The target is the flagellar secretion chaperone FliS from Erwiniaceae.

Target sequence: MYSNDHLDGYDYLSADLERQVATATPHQLVLIMFSGLMDELVRAKSHIHAKRYEQKAHSINRCIDLLNALSSALNVEQGGELARSLASLYDYAVRCLYEASHQLSVDKITEVESLLTEIEAGWREMAV

Starting minibinder sequence: MSEERRKLVEEIVEKYGLDKYQVTKGLSEMTDEEFQQFKKNYERVEKKPDSPRRMILLMILAQGALSYAELKENKYELARAL

A model of the two together, with the target as the first chain:
């Protein structure tokens, strides 16, 4: 019955996101995932500033889920040093986010954001 | 698979120690347009001076070559994290 700010908005955005994923190339999918990741990092910083700690935990968990998904696509056992190095960067970001969440540290989130911005920029440079 | 793609597979595998089967699978599943873009990106990154940025770009290229098929096959599963 009640569907205002919580359900209708999400349903609408989810349907639009589902269309984006459906037409995405592998490269575009990675960029969509980075976009979601960067948005949640911004939200987590805002939640810390506003002392909204349950919402901060939710945003950080979503970031970790996205990073784990990016890492799971790697073929680490068969990818040699380069694939292991990228997986290590994603794993480092996850560990930093756990620390940032525990410490309520916007600075640590910003450090993760800076690292991921460099990786995202690399993906954008490889596009088209 | 074209001779052009085969030569690039051999070069990347030899130079970076990647798995030949996975790189072959990844590059063979690209469209012609995707492959030409990958090749252009590879050549551009190869020309960059040694730097942390060059290493990041090499890692991204390796992920693209090794994981192309897996990303394509599993995209809805991966997108569930969104």
């Amino acid at each position: 019955m009640y569907s205002n700010d919580h359900l209708d908005g999400y349903d609408y955005l989810s349907a639009d996101l589902e269309r984006q994923v459906a037409t995405a190339t592998p490269h575009q999918l990675v960029l969509i995932m980075f976009s979601g990741l960067m948005d949640e990092l911004v939200r987590a910083k805002s939640h810390i500033h506003a002392k909204r700690y349950e919402q901060k935990a939710h945003s950080i968990n979503r970031c970790i889920d996205l990073l784990n998904a990016l890492s799971s696509a790697l073929n680490v056992e068969q990818g040699g040093e380069l694939a292991r190095s990228l997986a290590s960067l994603y794993d480092y970001a996850v560990r930093c986010l756990y620390e940032a969440s525990h410490q309520l540290s916007v600075d640590k989130i910003t450090e993760v954001e800076s690292l991921l911005t460099e990786i995202e920029a690399g993906w954008r440079e490889m596009a088209v | 698979m074209s001779e052009e793609r085969r030569k690039l597979v051999e070069e990347i595998v030899e130079k970076y120690g990647l798995d030949k089967y996975q790189v072959t699978k990844g590059l063979s599943e690209m469209t012609d347009e995707e492959f030409q873009q990958f090749k252009k990106n590879y050549e551009r990154v190869e020309k960059k001076p040694d730097s942390p940025r060059r290493m990041i770009l090499l890692m991204i290229l390796a992920q693209g070559a090794l994981s192309y098929a897996e990303l394509k096959e599993n995209k809805y599963e991966l997108a569930r994290a969104l």

All structures and outcomes here are computed predictions, and none has been tested by experiment.

## Round 1: L58I

As long as L58I is included, the binder is predicted to fall far short of the template, meaning the best design so far, here the starting sequence. Binder L58, in helix 4, rests against target L82. Isoleucine branches closer to the backbone, which may spoil that fit, although the variant has no reliable pose to confirm it.

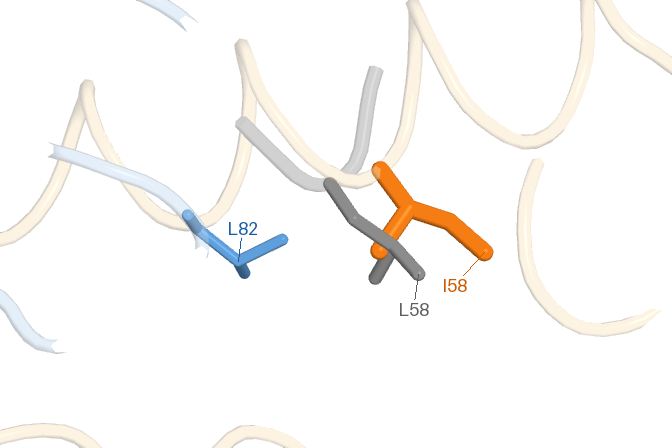
L58I beside target L82, with the old side chain gray, the new one orange and the target blue. Only one of the repeated predictions is pictured each time, with dashes for its possible hydrogen bonds; the discussion ignores those that don't recur across predictions.

## Round 2: M59Q+Q63H

M59Q+Q63H appears to impair predicted binding severely. In the template, M59 lies against target L82, S85 and L86, and Q63 against target L74, L86 and W123. A polar amide at 59 probably suits this greasy surface poorly, but the histidine may share the blame.

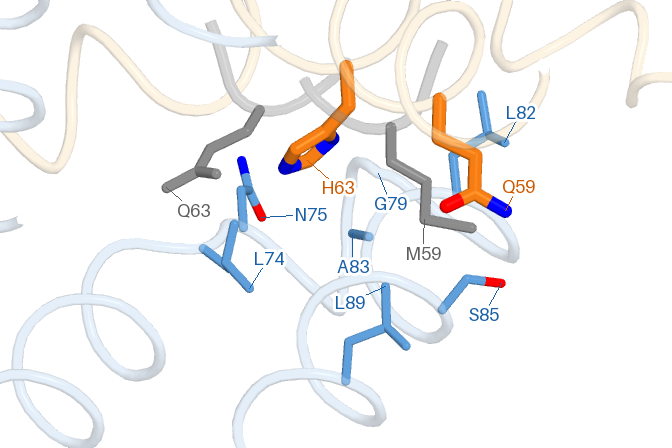
M59Q+Q63H with target L74, L82, S85 and L89.

## Round 3: R44F+S67F

With R44F+S67F, predicted binding goes down. Binder R44 forms a salt bridge and a backbone hydrogen bond with target E125, while binder S67 bonds to the backbone of target A73. Phenylalanine side chains can supply none of these polar links.

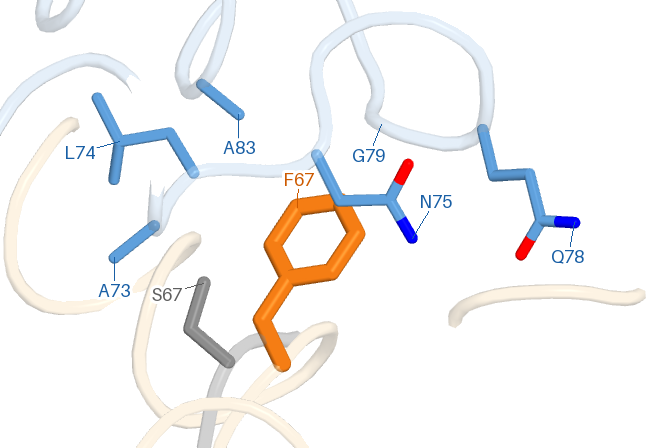
S67F near target A73, L74 and N75.

## Round 4: R53T

After R53T, the computed affinity is much lower. Binder R53 pairs with target E118 and E125. Threonine is short and neutral, so this lone edit suggests that a positive charge reaching the acidic patch matters greatly.

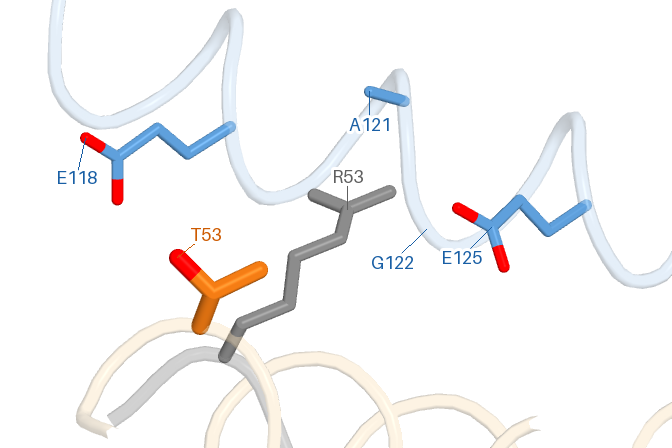
R53T facing target E118 and E125.

## Round 5: I60A+L78G

Applied to the template, I60A+L78G strongly disfavors modelled binding. Binder I60 nestles among target I119, G122, W123 and M126, and binder L78 meets target A69. Both edits remove nonpolar surface, and glycine may also loosen helix 4.

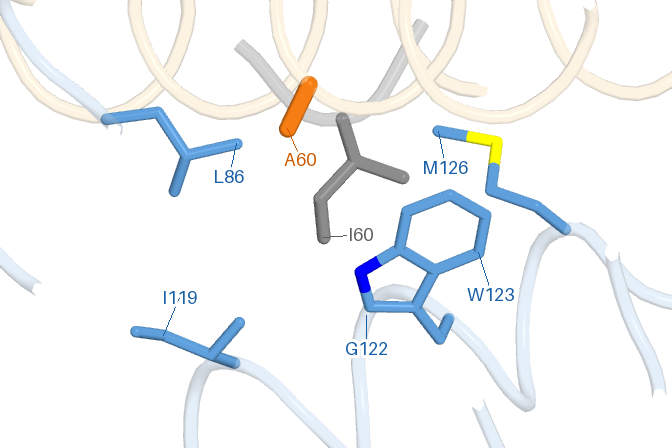
I60A, overlaid on the template's pose, with target I119, G122, W123 and M126.

## Round 6: Q22Y+K72Y

Relative to the template, Q22Y+K72Y is predicted to disfavor complex formation. Q22, in binder helix 2, hydrogen-bonds to target N75 and Q78, whereas binder K72 only grazes target P26. Losing the amide's bonds is a plausible cause, though neither edit is tested alone.

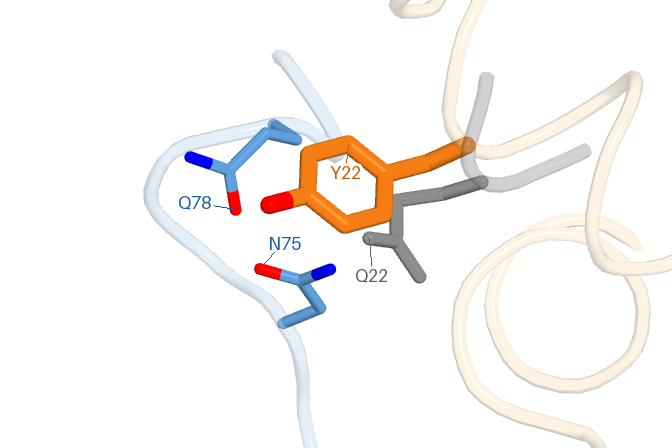
Q22Y beside target N75 and Q78.

## Round 7: I60W+Y68W

As long as it carries I60W+Y68W, the binder is expected to underperform the template badly. Its I60 sits against the target helix at G122 and W123, where an indole probably lacks room. The second edit also enlarges the ring resting on target P26.

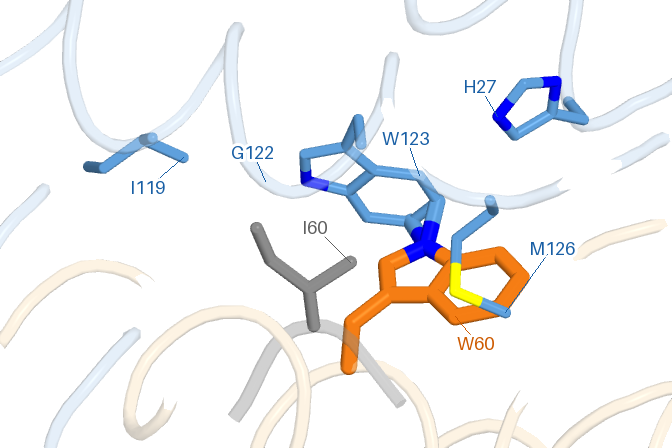
I60W among target I119, G122, W123 and M126.

## Round 8: Q63M+A81N

Q63M+A81N appears to weaken modelled binding greatly. Methionine removes an amide lying by target L74, L86 and W123, while asparagine adds polar bulk where the binder's tail meets target D65 and L66. With no dependable pose, the cause stays open.

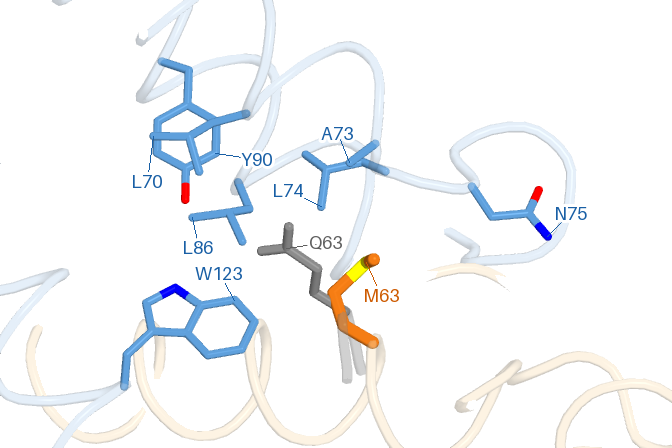
Q63M with target L70, L74, L86, Y90 and W123.

## Round 9: M59L+A81F

With M59L+A81F, predicted binding drops steeply. Branched leucine may follow target L82, S85 and L86 less well than flexible methionine does, and a phenyl ring at binder position 81 may crowd target D65 and L66.

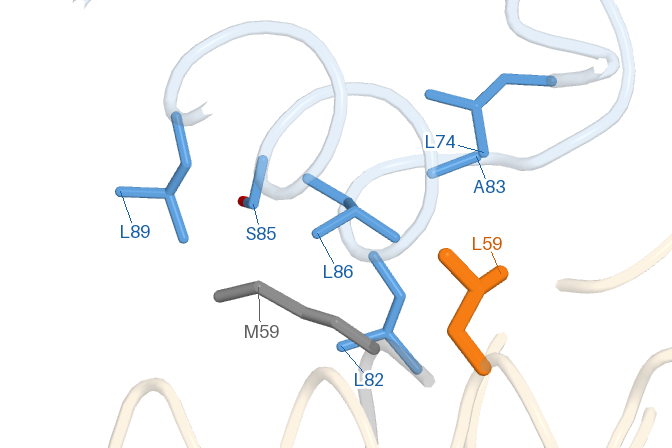
M59L, overlaid on the template's pose, with target L82, S85 and L86.

## Round 10: A62T+L78S

After A62T+L78S, the expected affinity is far lower. Binder A62 touches target L82, and binder L78 touches target A69. Each edit brings a hydroxyl to a nonpolar contact, where shedding water is likely to be costly.

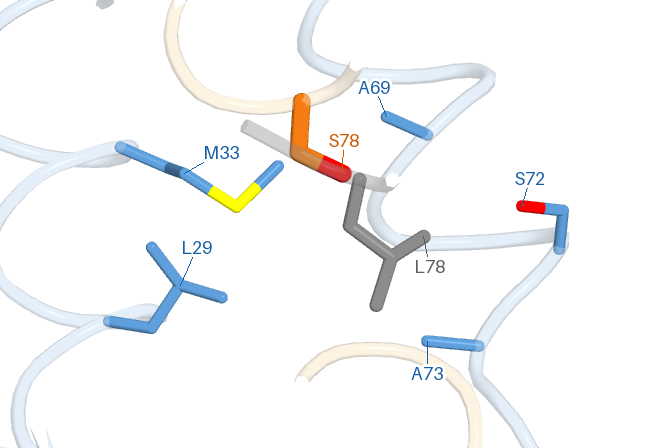
L78S near target M33, A69 and A73.

## Round 11: I60K+Y68F

Applied to the template, I60K+Y68F heavily disfavors predicted binding. Y68F merely removes a hydroxyl from the ring on target P26. I60K puts a charge among target I119, W123 and M126, the likelier, though unproven, cause.

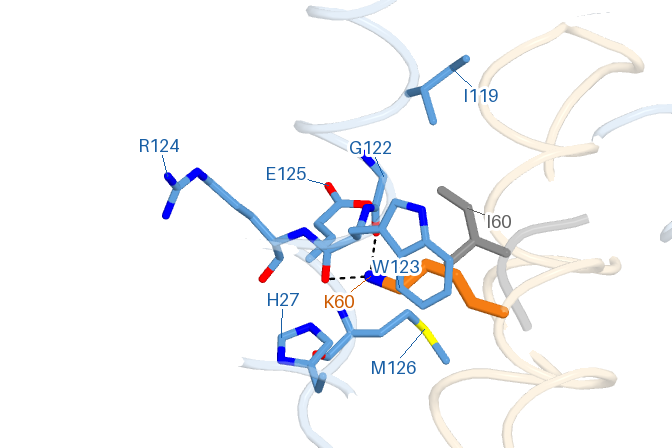
I60K with target I119, G122, W123 and M126.

## Round 12: V45M

Relative to the template, V45M seems to hinder modelled complex formation severely. V45, in binder helix 3, only brushes target M126, so its contacts do not explain so large a loss.

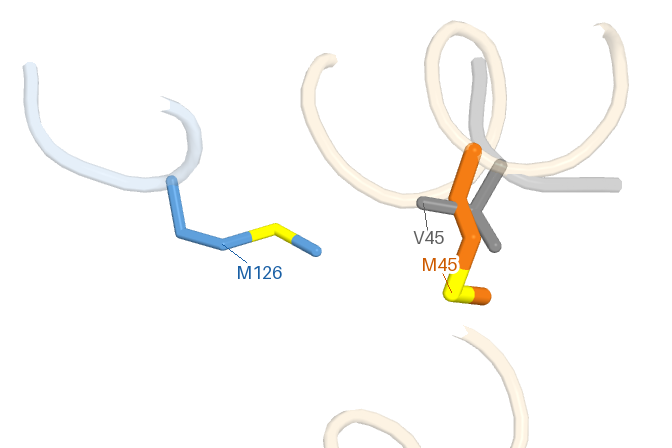
V45M, overlaid on the template's pose, beside target M126.

## Round 13: N41Q+Y68H

As long as N41Q+Y68H is present, the binder is predicted to trail the template by a wide margin. Binder N41 lies against target M126 and hydrogen-bonds to its backbone. An extra methylene could misplace that amide, while histidine offers target P26 a smaller, more polar ring.

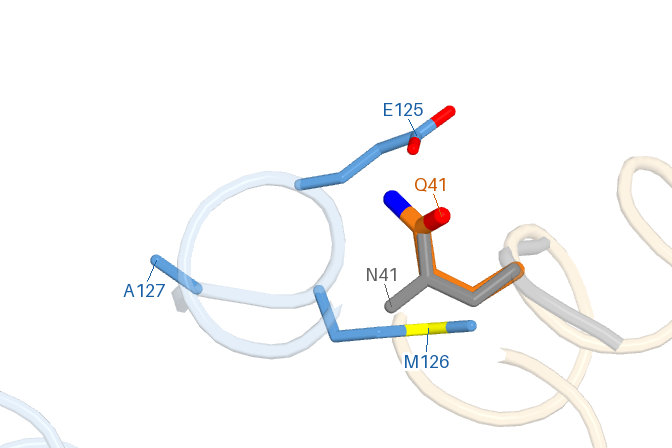
N41Q near target E125, M126 and A127.

## Round 14: L18Y

L18Y appears to impair computed binding. Binder L18, in a loop, makes only glancing contact with target Q78 and G79. A larger ring might disturb the neighboring backbone bond between binder D19 and target Q78. Like all the preceding variants, this one cannot be placed confidently, and the starting sequence remains the template.

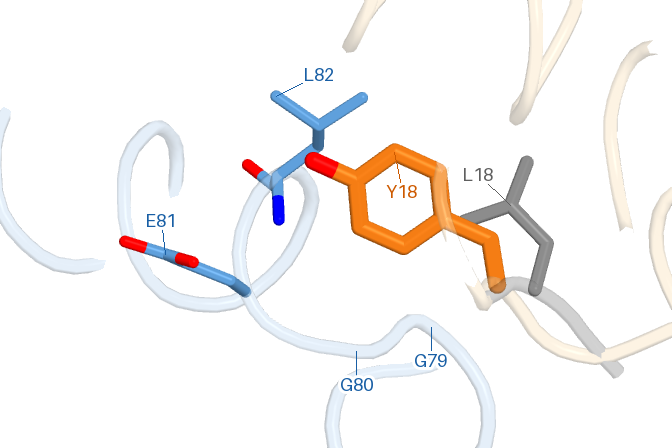
L18Y, overlaid on the template's pose, near target G79, G80, E81 and L82.

## Round 15: Q22R+L61F

With Q22R+L61F, predicted binding rises sharply, and both edits enter the template. Binder R22 gives up glutamine's hydrogen bonds to target N75 and Q78, instead lying along N75 and bonding to the backbone of target A73. Arginine offers a flexible reach that the earlier tyrosine lacks.

Binder F61 keeps leucine's partner, target M126, and aromatic rings generally pair well with methionine. Nearby, binder E34 and F38 gain contact with target V128 and binder N41 bonds to the backbone of target A127, while binder E70 leaves target A73. Either edit, or both, could account for the gain.

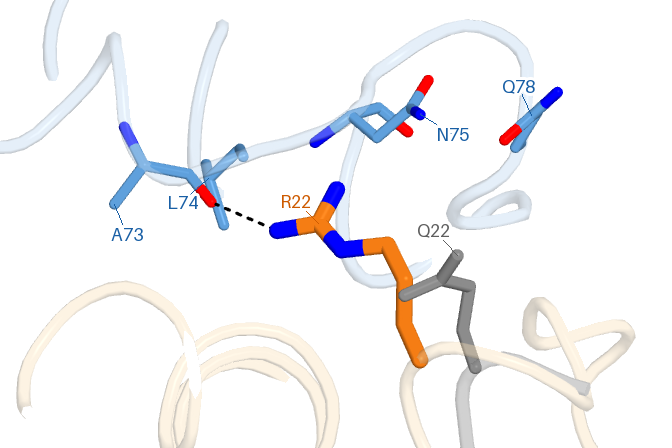
Q22R with target A73, L74, N75 and Q78.

## Round 16: L78F

After L78F, the predicted affinity is higher, and the edit is kept. In the current template, L78 only skims target M33, A69 and S72, whereas phenylalanine settles against target M33, A69 and A73. The ring probably fills space that leucine leaves open, consistent with the losses in pairs containing glycine or serine here. Binder Q63 also gains contact with target Y90, although the previous round's new links to target A127 and V128 lapse.

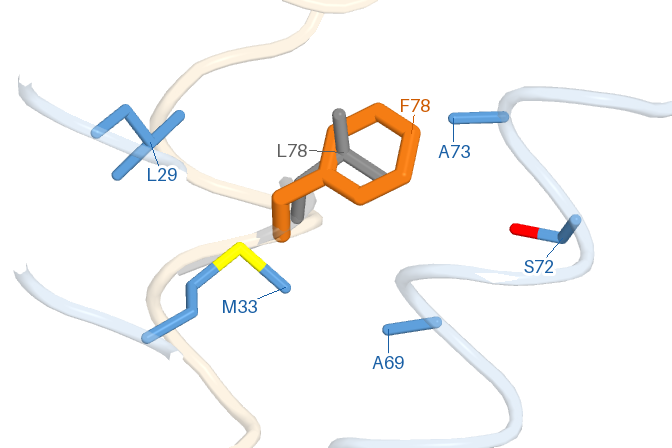
L78F with target M33, A69, S72 and A73.

## Round 17: Y21E+I60V

Applied to the template, Y21E+I60V favors modelled binding, and both edits are carried forward. Binder position 21 has no lasting target contact before or after. V60 lets go of target I119 but keeps G122, W123 and M126.

Elsewhere, binder F38 and N41 regain their links to target V128 and A127, and binder L71 reaches target V30, while binder R44 and Q63 lose packing against target E125 and Y90, respectively. A slightly smaller branched residue may let helix 4 seat better, but an indirect effect of Y21E cannot be excluded.

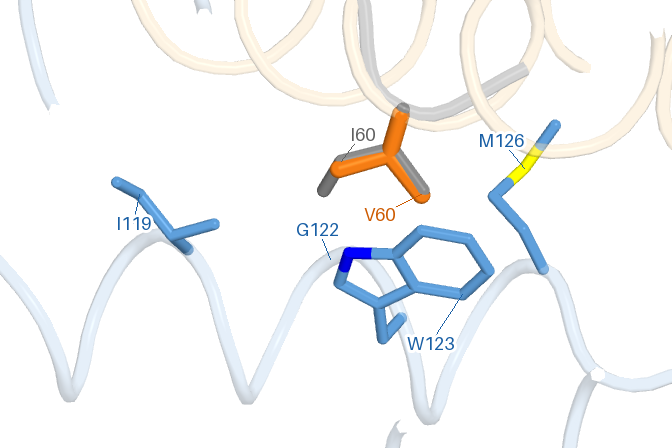
I60V with target I119, G122, W123 and M126.

## Round 18: V60L

Relative to the template, V60L is predicted to disfavor complex formation strongly, so valine stays. Leucine retains target G122 and W123 but exchanges M126 for L86. Binder R44 loses its salt bridge and hydrogen bond to target E125, and binder F38 parts from target V128. Since isoleucine is tolerated at the same size, shape seems decisive: leucine may shift the binder away from the target's C-terminal end.

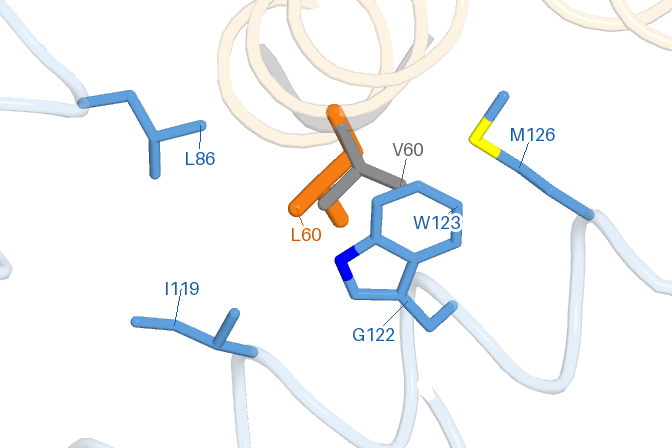
V60L with target L86, G122, W123 and M126.

## Round 19: Q63W+Y68F

As long as Q63W+Y68F is included, the binder is expected to fall far below the template, and neither edit is kept. In the template, Q63 hydrogen-bonds to target Y90 and the backbone of target L70. Tryptophan touches more of the pocket, including target V30 and F34, but makes neither bond, and binder R22 slips off target N75. Binder F68 still rests on target P26. The added nonpolar contact probably fails to repay the lost bonds, though the edits are not separated.

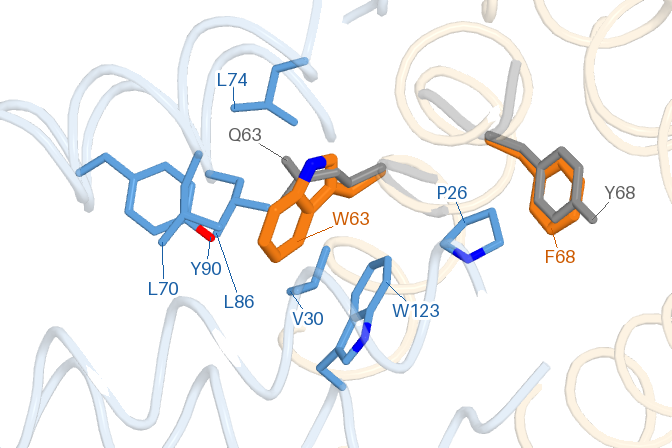
Q63W+Y68F with target P26, V30, L70, Y90 and W123.

## The final design

The best design comes from round 17. It carries Y21E+Q22R+I60V+L61F+L78F and is predicted to bind far better than the start.

Final sequence: MSEERRKLVEEIVEKYGLDKERVTKGLSEMTDEEFQQFKKNYERVEKKPDSPRRMILLMVFAQGALSYAELKENKYEFARAL

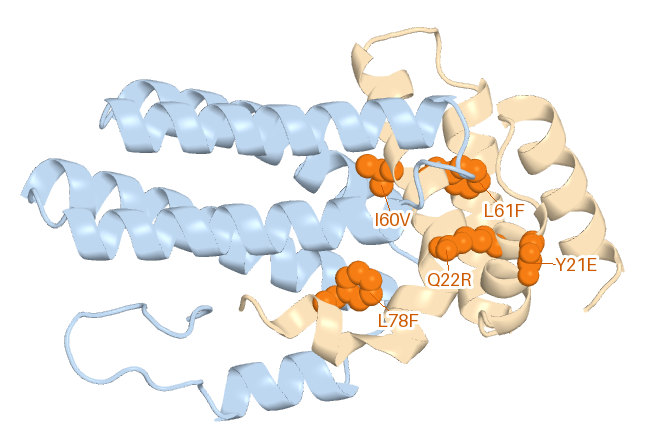
The final complex, with the target pale blue, the binder pale orange and side chains that differ from the start as orange spheres.

## What FliS wants from a binder

The predictions favor a closely fitted, largely nonpolar helix 4. Binder L58, M59 and a small A62 cover target L82. Valine at 60 and phenylalanine at 61, each introduced with another edit, meet target M126, and an aromatic ring at 78 fills the patch at target M33, A69 and A73.

They also favor well-placed polar groups: glutamine at 63 for target L70 and Y90, asparagine at 41 for the target's C-terminal backbone, serine at 67 for the backbone of target A73, and arginine at 22 along target N75. Binder R44, K48 and R53 supply positive charge around target E125.

The clearest things to avoid, each tested alone, are threonine at 53, isoleucine at 58, leucine at 60, methionine at 45 and tyrosine at 18. Paired edits also argue against charge or large size changes at 60, replacing the amide at 63, shrinking 78 and enlarging 81. In these models, matching shape and keeping polar partners appear to count for more than simply adding hydrophobic bulk.